# Nanobody substitutions at a mixed polar and nonpolar site on an Acidianus esterase

The site on this Acidianus esterase posed a problem of mixed chemistry. Its strands and loops placed nonpolar side chains among lysines and glutamates, so a binder had to cover hydrophobic surface while accommodating both charges.

Target sequence: MEINQVENILKDNEYLFSFLDIKILKIENGYCEIMIPFKKEFTRLGNILHGGIIMTLLDYAGAMAVLSINKRRNQVTQELKINFLEPMKDGPFYSKGEVIKSNDDVAIVSIEFYDSKGKLGAKALGTWYMK

Starting nanobody: QVQLQESGGGLVQPGGSLRLSCAASGRISDDYRASWFRQAPGKEREFVATAYFPRGIIFYADSVQGRFTVSRDNAKNTVYLQMNSLKPEDTAVYYCAISFLSRLSSNKLYWGQGTQVTVSS

Backbone model:
């Protein structure tokens, strides 16, 4: 799977991907790592990264991890449970997703979100349906 | 384990240049993120630049964009920060940090001891 091809497809088809300025660092064998810059537009009251942005990155990282192993035609997020652990203020930020179990139809993914200093800001467990 | 040592700091006049080095001892994987931070007296440590290798994706803080450049020498296990057009507000202790891109486990950040940069006439 070529990162540049995935980035080009997402840039061409998803304004949200371009708006977040997502950089894909790695996609392979059920694993994904992505990064975003800190931007004022991404903040909540108190000048820290908005929880909605964190949730979006967790979903992107999980989805790309699943994409790297999905042999079906499509996939959709079925469930994503997130625990927010620490405020995130020191960009750039990165998210890591790993498929921990899958069959032909379902993938279970563990996903983490970090600031530039290595602080764990969120941990998620998600379910993707592949069809 | 990885140990990091910064060098190349010093006293320089406004408009001058310095190149900082971050030498790593120990095992370095091919996939890593190398970052530079700085801390002025009485302030929190702030982000300067981050580079992901081997892809070469680099982010710079707005305050240094266009003046600072990150690079590396793989053979020497060394990452560099080239600092041009230095200003008094660049005065700080500069720290390098490395983290490895690994599957989900402890995401440890290895820090150097810092090198002082002083920009003063």
């Amino acid at each position: 799977m070529e990162i540049n091809q995935v980035e080009n497809i997402l840039k061409d088809n998803e304004y949200l991907f371009s708006f977040l300025d997502i950089k894909i660092l790695k996609i392979e064998n059920g694993y994904c790592e992505i990064m975003i810059p800190f931007k004022k537009e991404f903040t909540r009251l108190g000048n820290i990264l908005h929880g909605g942005i964190i949730m979006t990155l967790l979903d992107y990282a999980g989805a790309m991890a699943v994409l790297s192993i999905n042999k079906r035609r499509n996939q959709v997020t079925q469930e994503l449970k997130i625990n927010f652990l620490e405020p995130m203020k020191d960009g750039p930020f990165y998210s890591k997703g790993e498929v921990i179990k899958s069959n032909d139809d379902v993938a279970i993914v563990s996903i983490e979100f970090y600031d530039s200093k290595g602080k764990l800001g969120a941990k998620a467990l998600g379910t993707w349906y592949m069809k | 384990q990885v140990q990091l040592q910064e060098s190349g700091g010093g006293l320089v006049q406004p408009g001058g240049s310095l190149r900082l080095s971050c030498a790593a001892s120990g095992r370095i994987s091919d996939d890593y993120r190398a970052s530079w931070f700085r801390q002025a007296p009485g302030k929190e440590r702030e982000f300067v630049a981050t580079a992901y290798f081997p892809r070469g994706i680099i982010f710079y803080a707005d305050s240094v964009q266009g003046r600072f450049t990150v690079s590396r020498d793989n053979a020497k296990n060394t990452v560099y920060l080239q600092m041009n057009s230095l200003k008094p507000e660049d005065t700080a202790v500069y720290y390098c940090a490395i983290s490895f891109l690994s599957r989900l486990s402890s995401n440890k950040l290895y820090w150097g001891q810092g090198t002082q940069v002083t920009v003063s006439s």

Structures and outcomes were computed, not measured, with the effect of each sequence change inferred from a model's assessment of the interface. Numbering was sequential along each chain. Each mutant was made from, and compared with, the best design so far, called the template.

## 1. Positions 102 and 103

Carrying serine 102 to asparagine and arginine 103 to proline in CDR3, the binder was predicted to bind about as before. Position 102 lost backbone hydrogen bonds to target Tyr31 and Lys96, and position 103 its salt bridge to target Glu98. New hydrogen bonds to target Lys26 and Tyr114 may have compensated. The template was kept.

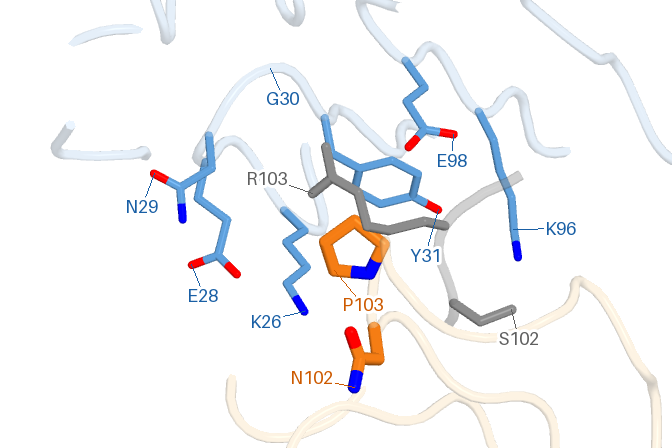
Serine 102 to asparagine and arginine 103 to proline near target Tyr31, Lys96 and Glu98, with old side chains gray, new ones orange and target residues blue. The close-ups each come from a single predicted structure, whose polar contacts are dashed; the description keeps to bonds found in a majority of the models.

## 2. Positions 101 and 107

With leucine 101 to lysine and asparagine 107 to isoleucine, the predicted hold on the target loosened greatly. Leu101 had rested against target Leu25 and Glu33, and Asn107 had hydrogen-bonded to target Tyr94. The mutant could not be placed reliably, so the cause remained unclear.

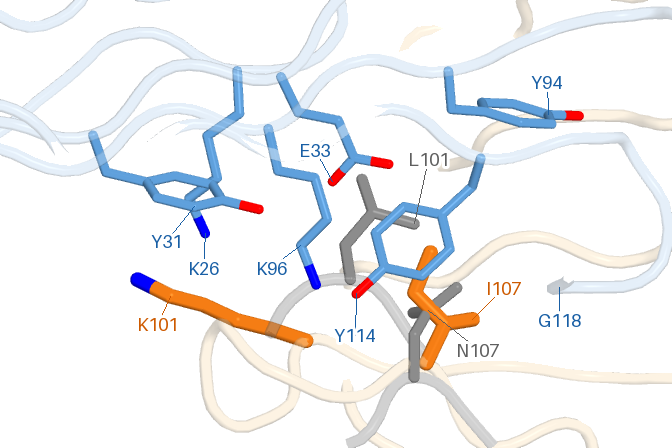
Leucine 101 to lysine and asparagine 107 to isoleucine near target Glu33, Tyr94 and Tyr114.

## 3. Positions 33 and 107

Arginine 33 to histidine in CDR1, with asparagine 107 to glutamate, was expected to lower affinity. His33 replaced a salt bridge to target Glu33 with a hydrogen bond and no longer reached target Met35. Glu107 paired with target Lys96, but binder Leu101 and Leu104 lost packing, which perhaps outweighed that gain.

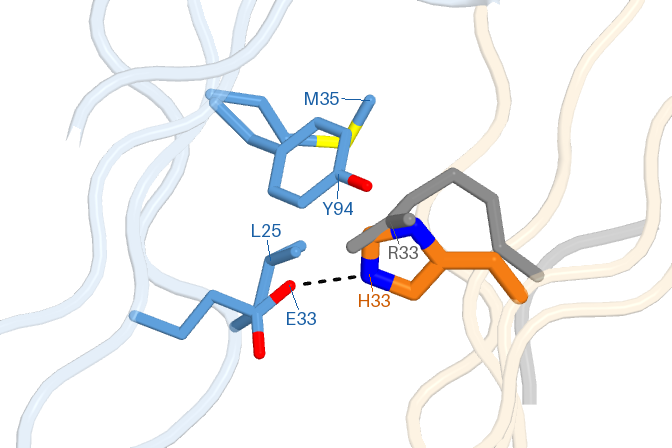
Arginine 33 to histidine near target Glu33, Met35 and Tyr94.

## 4. Positions 52 and 59

Given tyrosine 52 to arginine and phenylalanine 59 to leucine in CDR2, the binder was predicted to bind far less readily. Arg52 still touched target Leu25 but lacked the tyrosine's hydrogen bond to its backbone, while Leu59 lost only target Lys23. A charge beside nonpolar Leu25 was a plausible cost.

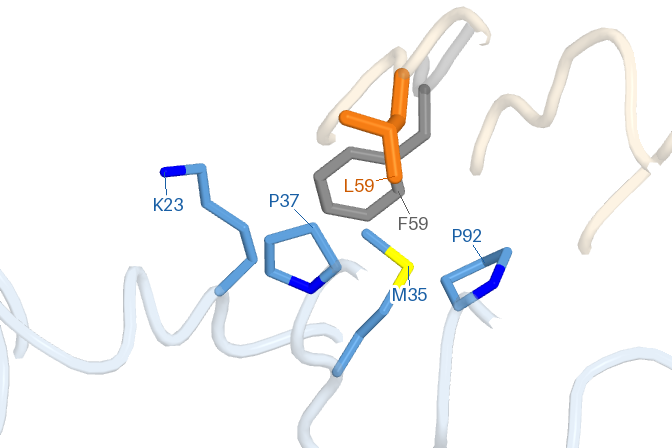
Phenylalanine 59 to leucine near target Lys23, Met35, Pro37 and Pro92.

## 5. Positions 103 and 107

With arginine 103 to valine and asparagine 107 to methionine, the modelled hold was essentially unchanged. Met107 traded the hydrogen bond to target Tyr94 for packing against target Tyr94, Tyr114 and Gly118. Val103 only grazed target Tyr31, again suggesting that the arginine's salt bridge was dispensable. The template was retained.

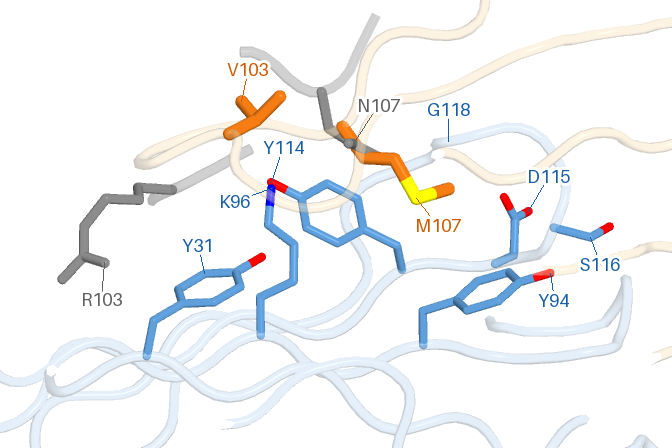
Arginine 103 to valine and asparagine 107 to methionine near target Tyr31, Tyr94 and Tyr114.

## 6. Positions 105 and 109

Serine 105 to isoleucine, with leucine 109 to tryptophan, was expected to raise affinity, and this mutant became the template. Leu109 had touched target Lys117, whereas the larger indole lay against target Tyr94 and Gly118 and hydrogen-bonded to the tyrosine. Position 105 made no stable contact in either form, although an indirect contribution remained possible.

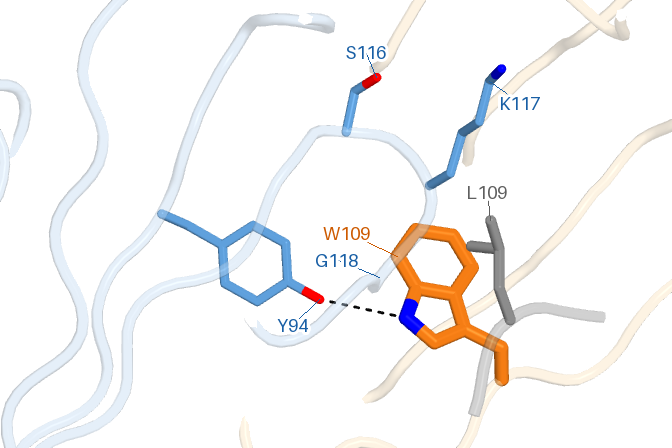
Leucine 109 to tryptophan near target Tyr94, Lys117 and Gly118.

## 7. Positions 33 and 105

Bearing arginine 33 to serine and isoleucine 105 to alanine, the binder was predicted to bind much less readily. Ser33 gave up both the salt bridge to target Glu33 and packing on target Tyr94, and Ala105 merely brushed target Glu112. The short serine probably left this surface uncovered, though the alanine may also have contributed.

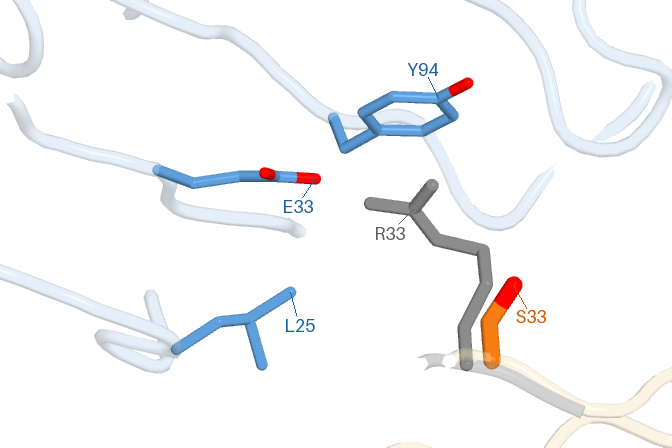
Arginine 33 to serine near target Leu25, Glu33 and Tyr94.

## 8. Positions 33 and 52

With arginine 33 to phenylalanine and tyrosine 52 to asparagine, the computed hold weakened sharply. The pair removed the arginine that paired with target Glu33 and the ring covering target Leu25 and Met35. No dependable binding geometry emerged to separate their effects.

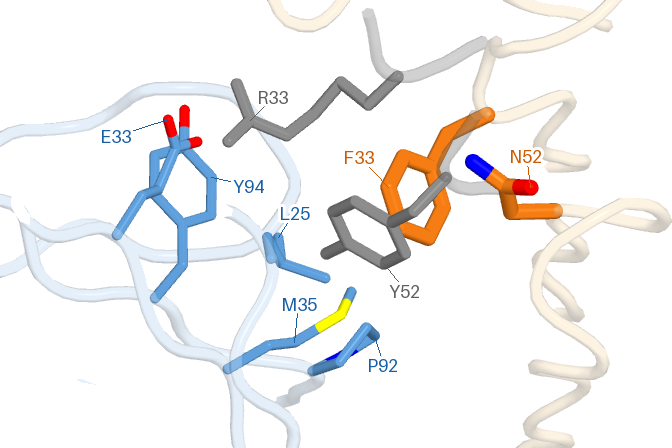
Arginine 33 to phenylalanine and tyrosine 52 to asparagine near target Leu25, Glu33 and Met35.

## 9. Positions 102 and 103

Serine 102 to isoleucine, with arginine 103 to phenylalanine, was expected to lower affinity greatly. Ile102 lost the backbone hydrogen bond to target Tyr31, and Phe103, like the template's arginine, made only glancing contacts. Mutant 1 had tolerated losing that bond, so the contacts explained little. Two bulky hydrophobic residues may have suited this turn poorly.

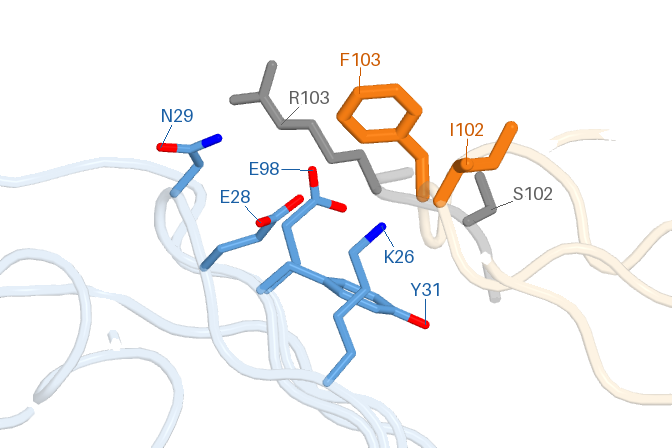
Serine 102 to isoleucine and arginine 103 to phenylalanine near target Asn29, Tyr31 and Glu98.

## 10. Positions 31 and 55

Carrying aspartate 31 to glutamate and arginine 55 to alanine, the binder was predicted to bind far less readily. Glu31 kept the salt bridge to target Lys26 but approached the like charge of target Glu28. Arg55 had packed against target Ile3, paired with Glu7 and hydrogen-bonded to Asn4 and the Ile24 backbone. Alanine lost all of these, the likelier cause.

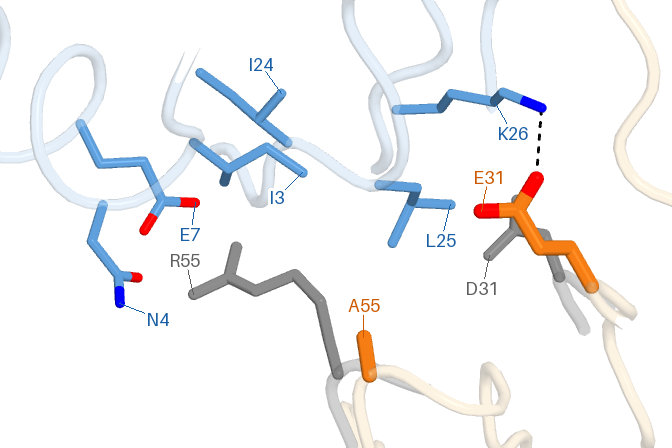
Aspartate 31 to glutamate and arginine 55 to alanine near target Ile3, Asn4, Glu7, Ile24 and Lys26.

## 11. Positions 33 and 101

With arginine 33 to leucine and leucine 101 to isoleucine, the predicted hold tightened, and both substitutions entered the template. Leu33 gave up the salt bridge to target Glu33 but packed against target Leu25 and Met35, and no longer placed a positive charge near target Lys96. Position 101 shifted from target Leu25 and Glu33 to packing against Lys26. Nonpolar coverage apparently could replace the ion pair, although neither substitution was tested alone.

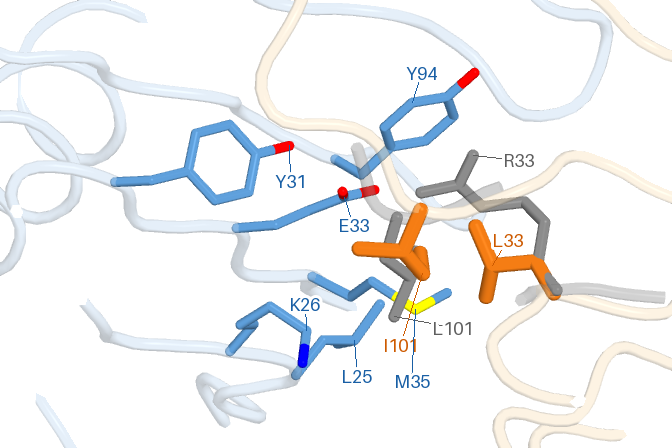
Arginine 33 to leucine and leucine 101 to isoleucine near target Leu25, Lys26, Glu33 and Met35.

## 12. Positions 55 and 106

Arginine 55 to phenylalanine, with serine 106 to aspartate, was expected to reduce affinity substantially. Phe55 preserved packing against target Ile3 and Leu25 but none of the arginine's polar bonds, and Asp106 lost a backbone hydrogen bond to target Lys96. Together with mutant 10, this suggested that position 55 needed polar bonding as well as bulk.

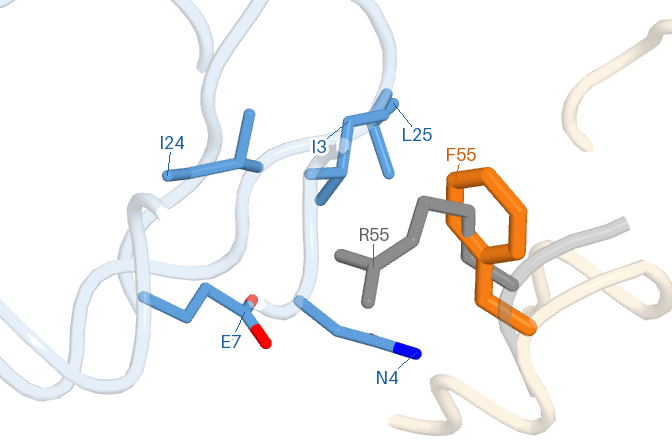
Arginine 55 to phenylalanine near target Ile3, Asn4, Glu7, Ile24 and Leu25.

## 13. Positions 31 and 59

Given aspartate 31 to glutamate and phenylalanine 59 to valine, the binder was predicted to bind much as before, and the template stood. Glu31 maintained the salt bridge to target Lys26. Val59 only skimmed target Met35 and Pro37, where the ring had packed broadly. This tolerance pointed to positions 52 and 55 as the main liabilities in mutants 4 and 10, respectively.

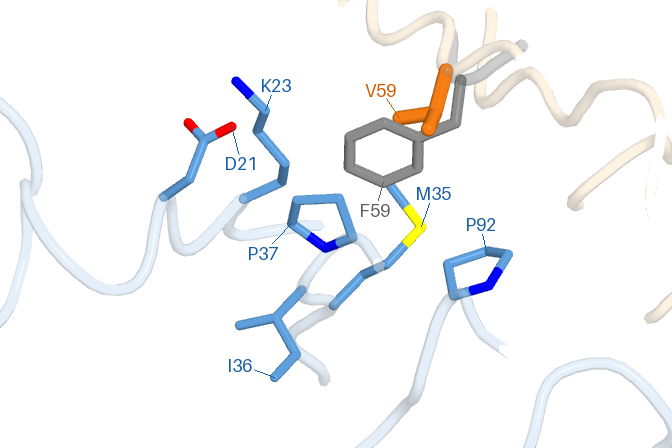
Phenylalanine 59 to valine near target Lys23, Met35, Ile36, Pro37 and Pro92.

## 14. Positions 59 and 103

With phenylalanine 59 to tyrosine and arginine 103 to serine, the modelled hold stayed about the same. Tyr59 kept most of the ring's packing and added a hydrogen bond to the backbone of target Asp21. Ser103 lost the salt bridge to target Glu98, which binder Ile105 now contacted. Neither substitution was carried forward.

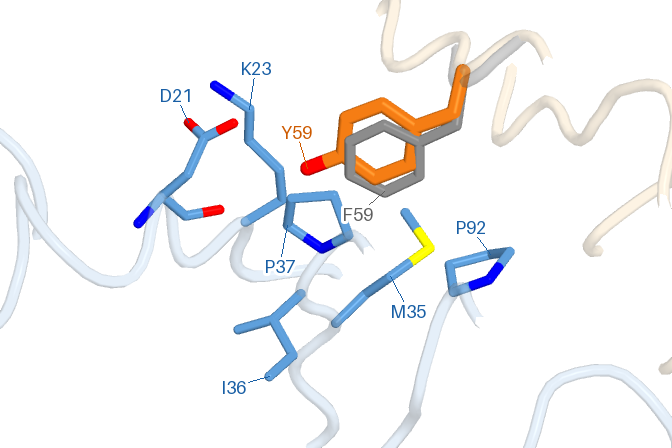
Phenylalanine 59 to tyrosine near target Asp21, Lys23, Met35 and Pro37.

## 15. Positions 102 and 109

Serine 102 to glycine, with tryptophan 109 to leucine, was expected to raise affinity, and both were adopted. Gly102 lost the backbone hydrogen bond to target Tyr31, while the restored Leu109 left target Tyr94 for Lys117. Neighboring binder Ile101 gained packing against target Glu33. Glycine may have let the loop settle more favorably, but the contacts did not fully explain the gain.

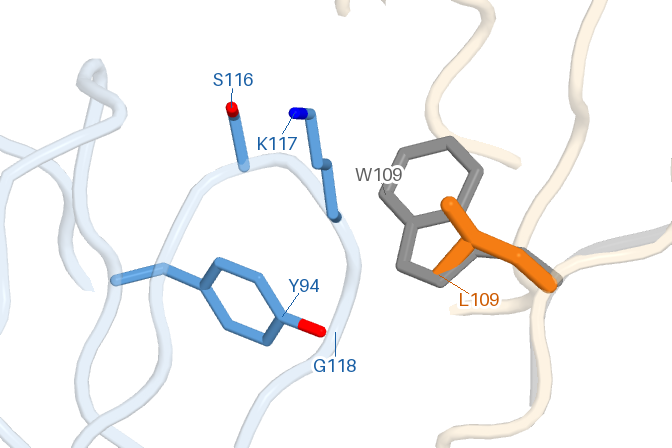
Tryptophan 109 to leucine near target Tyr94, Lys117 and Gly118.

## Final design and site preferences

Mutant 15 was the best overall, with a confidently modelled interface and predicted binding far better than at the start. It retained arginine 33 to leucine, leucine 101 to isoleucine, serine 102 to glycine and serine 105 to isoleucine.

Final nanobody: QVQLQESGGGLVQPGGSLRLSCAASGRISDDYLASWFRQAPGKEREFVATAYFPRGIIFYADSVQGRFTVSRDNAKNTVYLQMNSLKPEDTAVYYCAISFIGRLISNKLYWGQGTQVTVSS

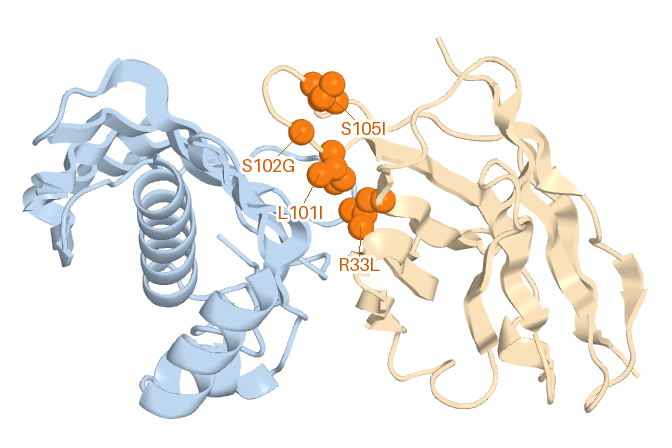
The final complex, with the target pale blue, the binder pale orange and side chains differing from the start as orange spheres.

The predictions favored binder Arg55 as a polar anchor to target Asn4, Glu7 and the Ile24 backbone. They also favored hydrophobic coverage of target Leu25 and Met35, supplied by binder Tyr52 and Leu33, with aliphatic Ile101 against target Lys26 and Glu33. Either acidic residue at binder position 31 could pair with target Lys26. Binder Phe37, Arg45, Phe47 and Ile57 also lined the interface but were never varied.

In CDR3, the best combination had glycine at 102, isoleucine at 105 and leucine at 109. Positions 59 and 103 tolerated several side chains despite the extensive contacts of the original residues.

Because all substitutions were paired, the warnings remained inferences. The predictions disfavored removing Arg55, replacing Tyr52 with arginine or asparagine, shrinking position 33 to serine, and placing bulky hydrophobic residues at both 102 and 103.